The target was the transcriptional regulator MntR from Alphaproteobacteria.

Target sequence: MSDGPESQADRFSKARSERASALLEDYTELIADLTDEHGEARLVDIARAMGIAHPTAAKAVSRLKREGLATSRPYRGVFLTEAGEAMAEKARIRHALVFDLLLAIGVPKEAAELDAEGIEHHVSDETLTAFEAFLRKG

Starting nanobody, numbered sequentially rather than by an antibody scheme: EVQLVESGGGLVQPGRSLTLSCAASGFTIEYYEMGWYRQAPGKQRELVAAIILRHPDYADSVKGRFTISRDNAKNSIYLQMNSLRPEDTALYYCAREQKSRGIKLIVWGQGTQVTVSS

All structures and outcomes below were computed predictions, and none was tested experimentally.

## Candidate 1: Arg54Leu

Arg54 in the binder's CDR2 formed a salt bridge with target Asp100, and it lay against target Leu135 while hydrogen bonding to that residue's backbone. With leucine in its place, the modelled interaction got stronger, and this candidate became the incumbent.

Leu54 rested against target Leu135 and Arg136, and binder residues 54 and 55 both gained backbone hydrogen bonds to target Asp100. Leucine probably suited the nonpolar Leu135 and avoided placing a positive charge beside Arg136, while the backbone bonds may have offset the lost salt bridge.

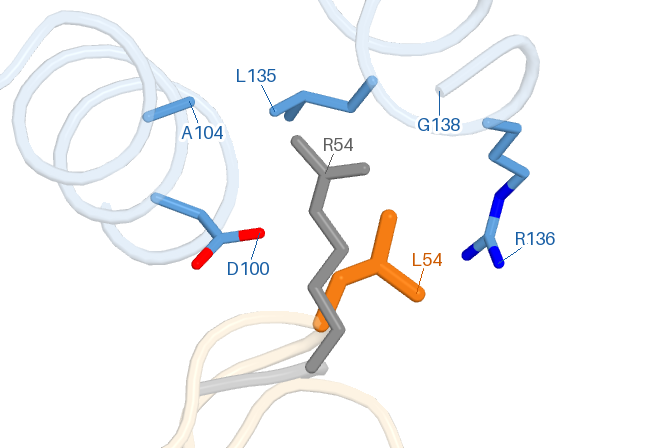
Arg54Leu near target Asp100, Leu135 and Arg136, with the old side chain in gray, the new one in orange and target residues in blue. Here and below, any dashes link polar atoms that lie close in one sampled model; a bond that most other predictions lack is treated as absent in the text.

## Candidate 2: Ile103Val

In CDR3, binder Ile103 touched target Ala49. Shortening it to valine left the modelled interaction about the same, and the incumbent stayed. Val103 still reached Ala49, which suggested that this small contact did not need isoleucine's extra carbon.

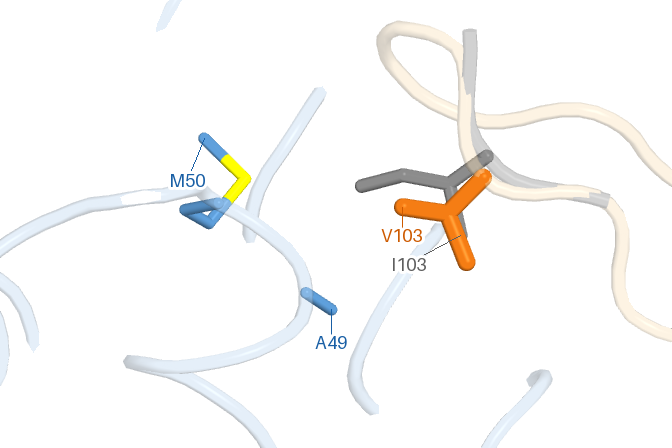
Ile103Val beside target Ala49 and Met50.

## Candidate 3: Arg96Asn

Asparagine replaced binder Arg96, a CDR3 residue that lay against target Asp36 and formed a salt bridge with it. The candidate was expected to be a far weaker binder and was dropped.

No reliable pose emerged, so new contacts could not be assigned. A short, neutral amide probably lacked both the reach and the charge to pair with this acidic stretch of helix.

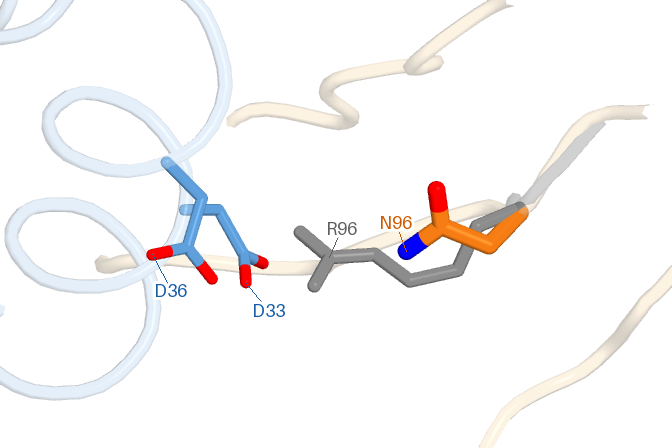
Arg96Asn laid onto the incumbent's pose, with target Asp33 and Asp36.

## Candidate 4: Arg101Lys

Binder Arg101, in CDR3, paired its charge with target Asp26, touched Met50 and made a backbone hydrogen bond to Glu117. Lysine made no appreciable difference to the modelled interaction, so arginine was retained.

Lys101 kept the Asp26 salt bridge and the Met50 contact, though not the bond to Glu117. Either long, positively charged side chain appeared able to serve here.

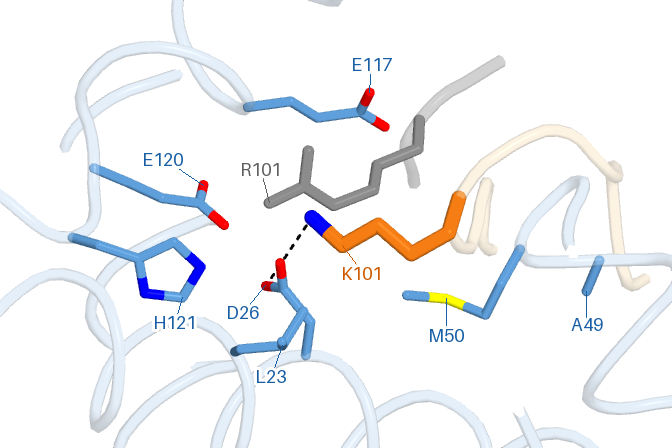
Arg101Lys among target Asp26, Met50 and Glu117.

## Candidate 5: Ser100Ile

Ser100 in the binder's CDR3 only grazed target Glu117. The isoleucine variant was expected to be a stronger binder and took over as the incumbent, carrying Arg54Leu/Ser100Ile.

Ile100 settled against target Glu29 and Leu30. The larger, nonpolar side chain probably covered helix surface that serine had left unused, including the leucine and the hydrocarbon part of the glutamate.

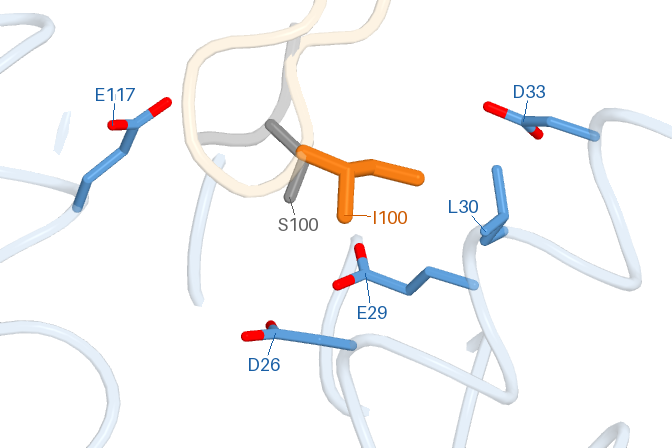
Ser100Ile with target Glu29, Leu30 and Glu117.

## Candidate 6: Arg101Pro

In the incumbent, binder Arg101 lay against target Asp26 and Met50 and formed a salt bridge with the aspartate. The modelled interaction got weaker with proline, and the substitution was discarded.

Pro101 touched target Asp26 and Glu117 but had neither the salt bridge nor the Met50 contact. Lysine had preserved both, so their loss was a plausible cause, although proline could also have constrained the loop.

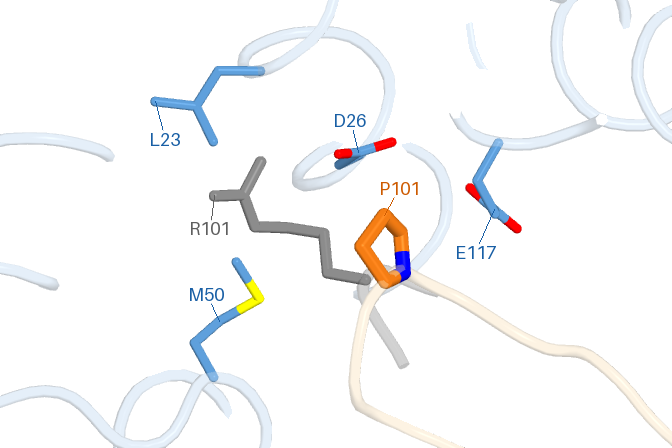
Arg101Pro near target Asp26, Met50 and Glu117.

## Candidate 7: Ile52Leu

Binder Ile52, in CDR2, sat against target Ala96, Phe99 and Asp100. Exchanging it for its isomer leucine gave what was expected to be a weaker binder, and the incumbent stood.

Leu52 still met Ala96 and Phe99 but no longer touched Asp100. Moving the branch point one carbon away from the backbone probably spoiled the local fit, even with size and hydrophobicity nearly unchanged.

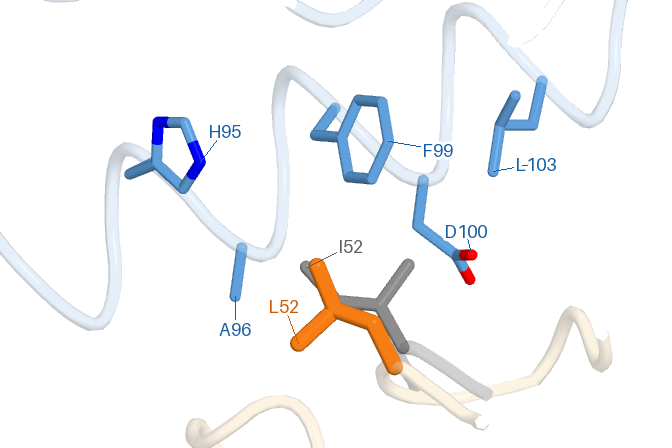
Ile52Leu beside target Ala96, Phe99 and Asp100.

## Candidate 8: Leu105Asn

Leu105 in the binder's CDR3 leaned on target Asp33. With asparagine there, the modelled interaction got much weaker, so leucine was kept.

The complex could not be placed with confidence. A polar amide may have been a poor substitute for leucine's nonpolar bulk, either against the helix or within the loop, but the single contact did not explain so large a loss.

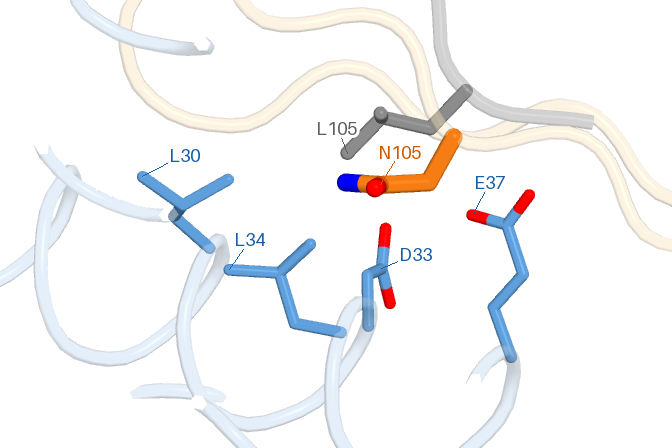
Leu105Asn superimposed on the incumbent's pose, with target Leu30, Asp33, Leu34 and Glu37.

## Candidate 9: Gly102Asn

Binder Gly102, in CDR3, made only marginal contact with target Glu117. The asparagine variant was expected to bind about as well as the incumbent and was not carried forward.

Asn102 brushed target Ala49, Met50 and Gly51, while neighbouring binder Arg101 lost its close packing against target Asp26. The added side chain seemed to find nothing substantial to hold.

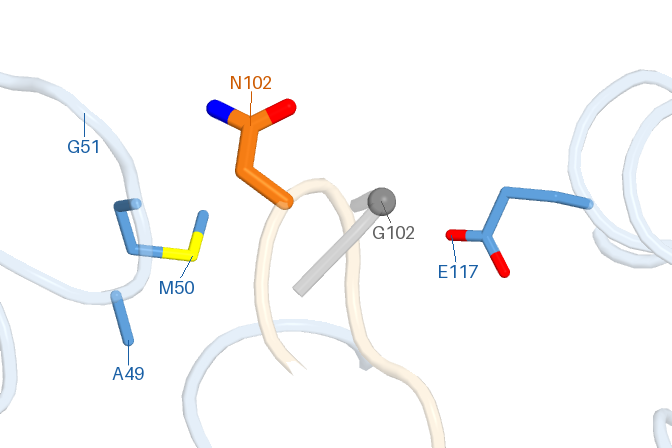
Gly102Asn near target Ala49, Met50, Gly51 and Glu117.

## Candidate 10: Ile52Thr

Threonine replaced binder Ile52, the CDR2 residue in contact with target Ala96, Phe99 and Asp100. The modelled interaction got stronger, making Ile52Thr/Arg54Leu/Ser100Ile the incumbent.

Thr52 stayed against Phe99 and hydrogen bonded to Asp100. Binder Leu53 gained a backbone hydrogen bond to the same aspartate and binder Gln98 gained packing against target Arg92, although binder Asp57 lost its salt bridge to target Lys109. Unlike leucine, threonine branches at the same carbon as isoleucine, so it probably preserved the fit while offering the carboxylate a hydroxyl.

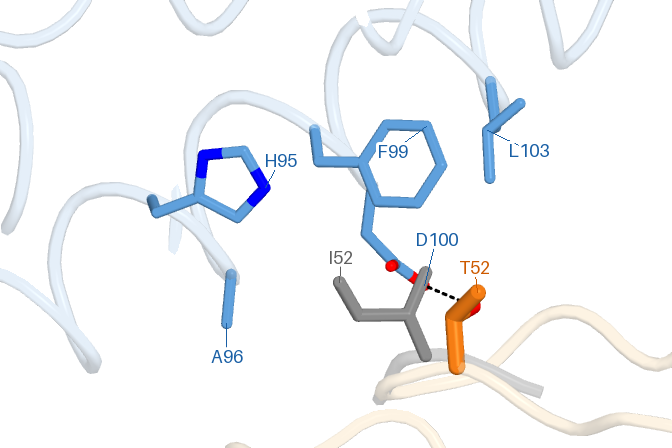
Ile52Thr beside target Ala96, Phe99 and Asp100.

## Candidate 11: Glu33Ala

Glu33 in the binder's CDR1 formed a salt bridge with target Lys109 but also sat near the like charge of target Glu113. Trimmed to alanine, the candidate was expected to be a much weaker binder and was set aside.

It yielded no dependable pose. The attraction to Lys109 apparently mattered more than any relief from repulsion by Glu113.

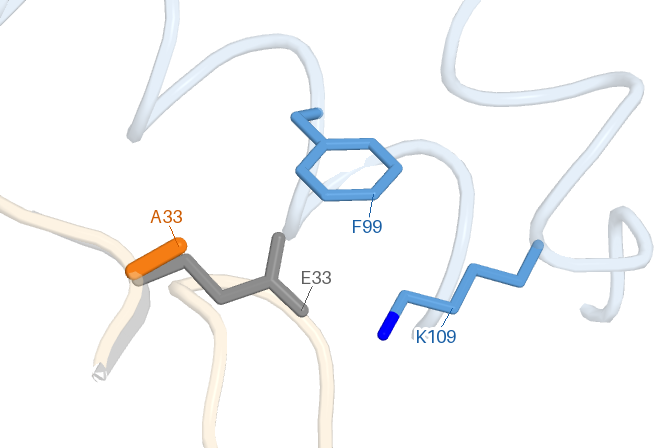
Glu33Ala laid onto the incumbent's pose, with target Phe99 and Lys109.

## Candidate 12: Gln98Leu

Binder Gln98, in CDR3, hydrogen bonded to target Glu29 and lay among Glu29, Asp33 and Arg92. Leucine left the modelled interaction essentially unchanged, and glutamine stayed.

Leu98 kept the contacts with Asp33 and Arg92 but not Glu29, and binder Arg101 lost touch with target Met50. The Glu29 hydrogen bond seemed to offer little net benefit, perhaps because water could satisfy the same groups.

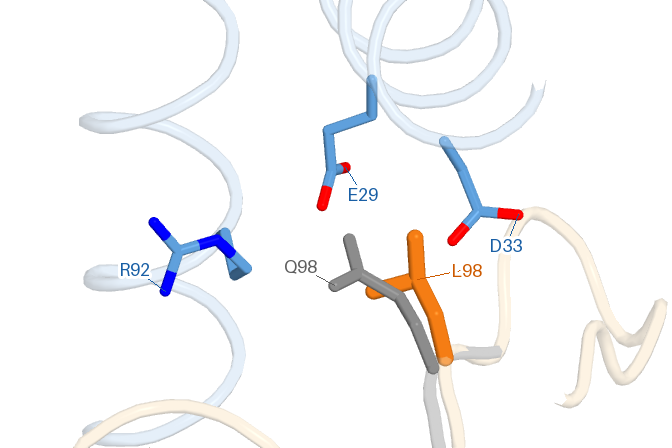
Gln98Leu among target Glu29, Asp33 and Arg92.

## Candidate 13: Arg96Ser

In the incumbent, binder Arg96 formed salt bridges with both Asp33 and Asp36 of the target. Substituting serine made the modelled interaction far weaker, and the change was rejected.

No trustworthy binding arrangement was predicted. Serine, like asparagine, is short and uncharged, and together the two results suggested that polarity alone could not replace arginine at this pair of aspartates.

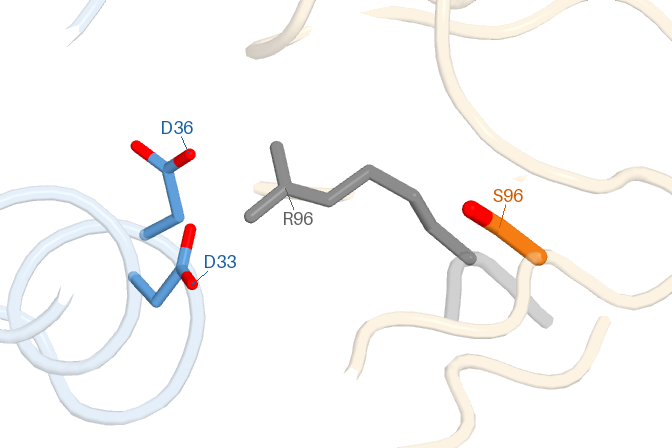
Arg96Ser with target Asp33 and Asp36.

## Candidate 14: Leu105Asp

Binder Leu105, still resting on target Asp33, was changed to aspartate. A far weaker binder was expected, and the incumbent remained.

The pose was too uncertain to read contacts from. A carboxylate may have been repelled by target Asp33, Asp36 and Glu37, but neutral asparagine had also fared badly, so the loss of leucine's nonpolar side chain was the likelier shared cause.

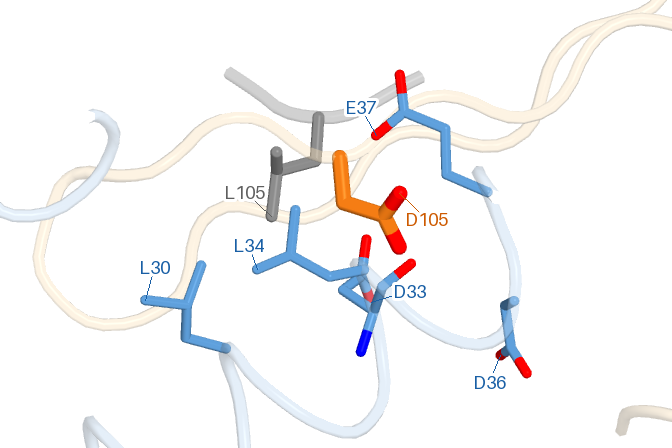
Leu105Asp superimposed on the incumbent's pose, with target Asp33, Leu34, Asp36 and Glu37.

## Candidate 15: Gln98Ser

Serine replaced binder Gln98, which touched target Glu29, Asp33 and Arg92 and hydrogen bonded to the first of these. The modelled interaction held about steady, and the substitution was not adopted.

Ser98 hydrogen bonded to target Asp33 instead. With glutamine, leucine and serine performing alike, this position appeared tolerant of differences in size and polarity.

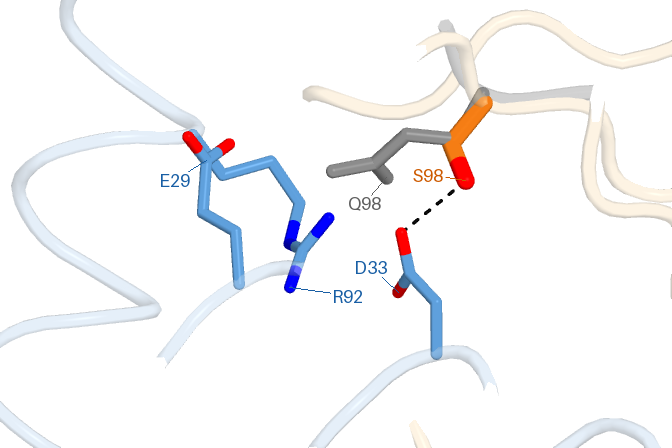
Gln98Ser among target Glu29, Asp33 and Arg92.

## The best design and what the predictions favored

Candidate 10, carrying Ile52Thr/Arg54Leu/Ser100Ile, ranked best overall. It was expected to be a far stronger binder than the starting nanobody, and its interface was predicted with confidence.

Final sequence: EVQLVESGGGLVQPGRSLTLSCAASGFTIEYYEMGWYRQAPGKQRELVAAITLLHPDYADSVKGRFTISRDNAKNSIYLQMNSLRPEDTALYYCAREQKIRGIKLIVWGQGTQVTVSS

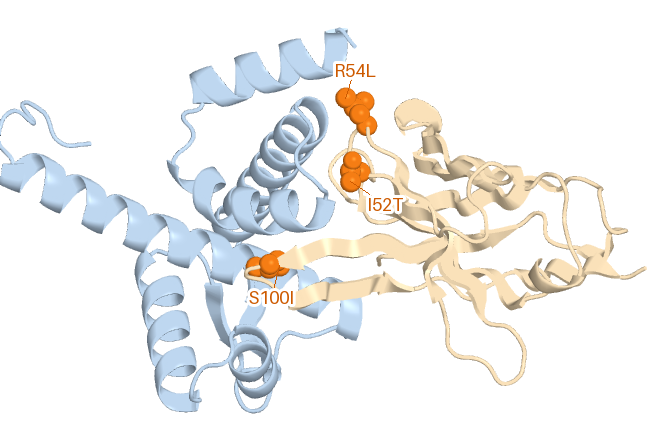
The whole final complex, with the target in pale blue, the binder in pale orange and the side chains of Ile52Thr/Arg54Leu/Ser100Ile as orange spheres.

On this helical, largely acidic site, the predictions favored well-placed complementary charges: binder Arg96 against target Asp33 and Asp36, binder Glu33 against target Lys109, and arginine or lysine at binder position 101 against target Asp26. Target Asp100 was better served by hydrogen bonds, involving binder Thr52 and the backbone at positions 53 to 55, with leucine rather than arginine at position 54 beside target Leu135. Nonpolar side chains were also favored in CDR3, with binder Ile100 against target Glu29 and Leu30 and binder Leu105 against target Asp33.

Binder positions 98, 102 and 103 accepted the substitutions tried, without gain. The predictions weighed most heavily against short, neutral residues at binder position 96, alanine at 33 and polar or acidic residues at 105, and less severely against proline at 101 and leucine at 52.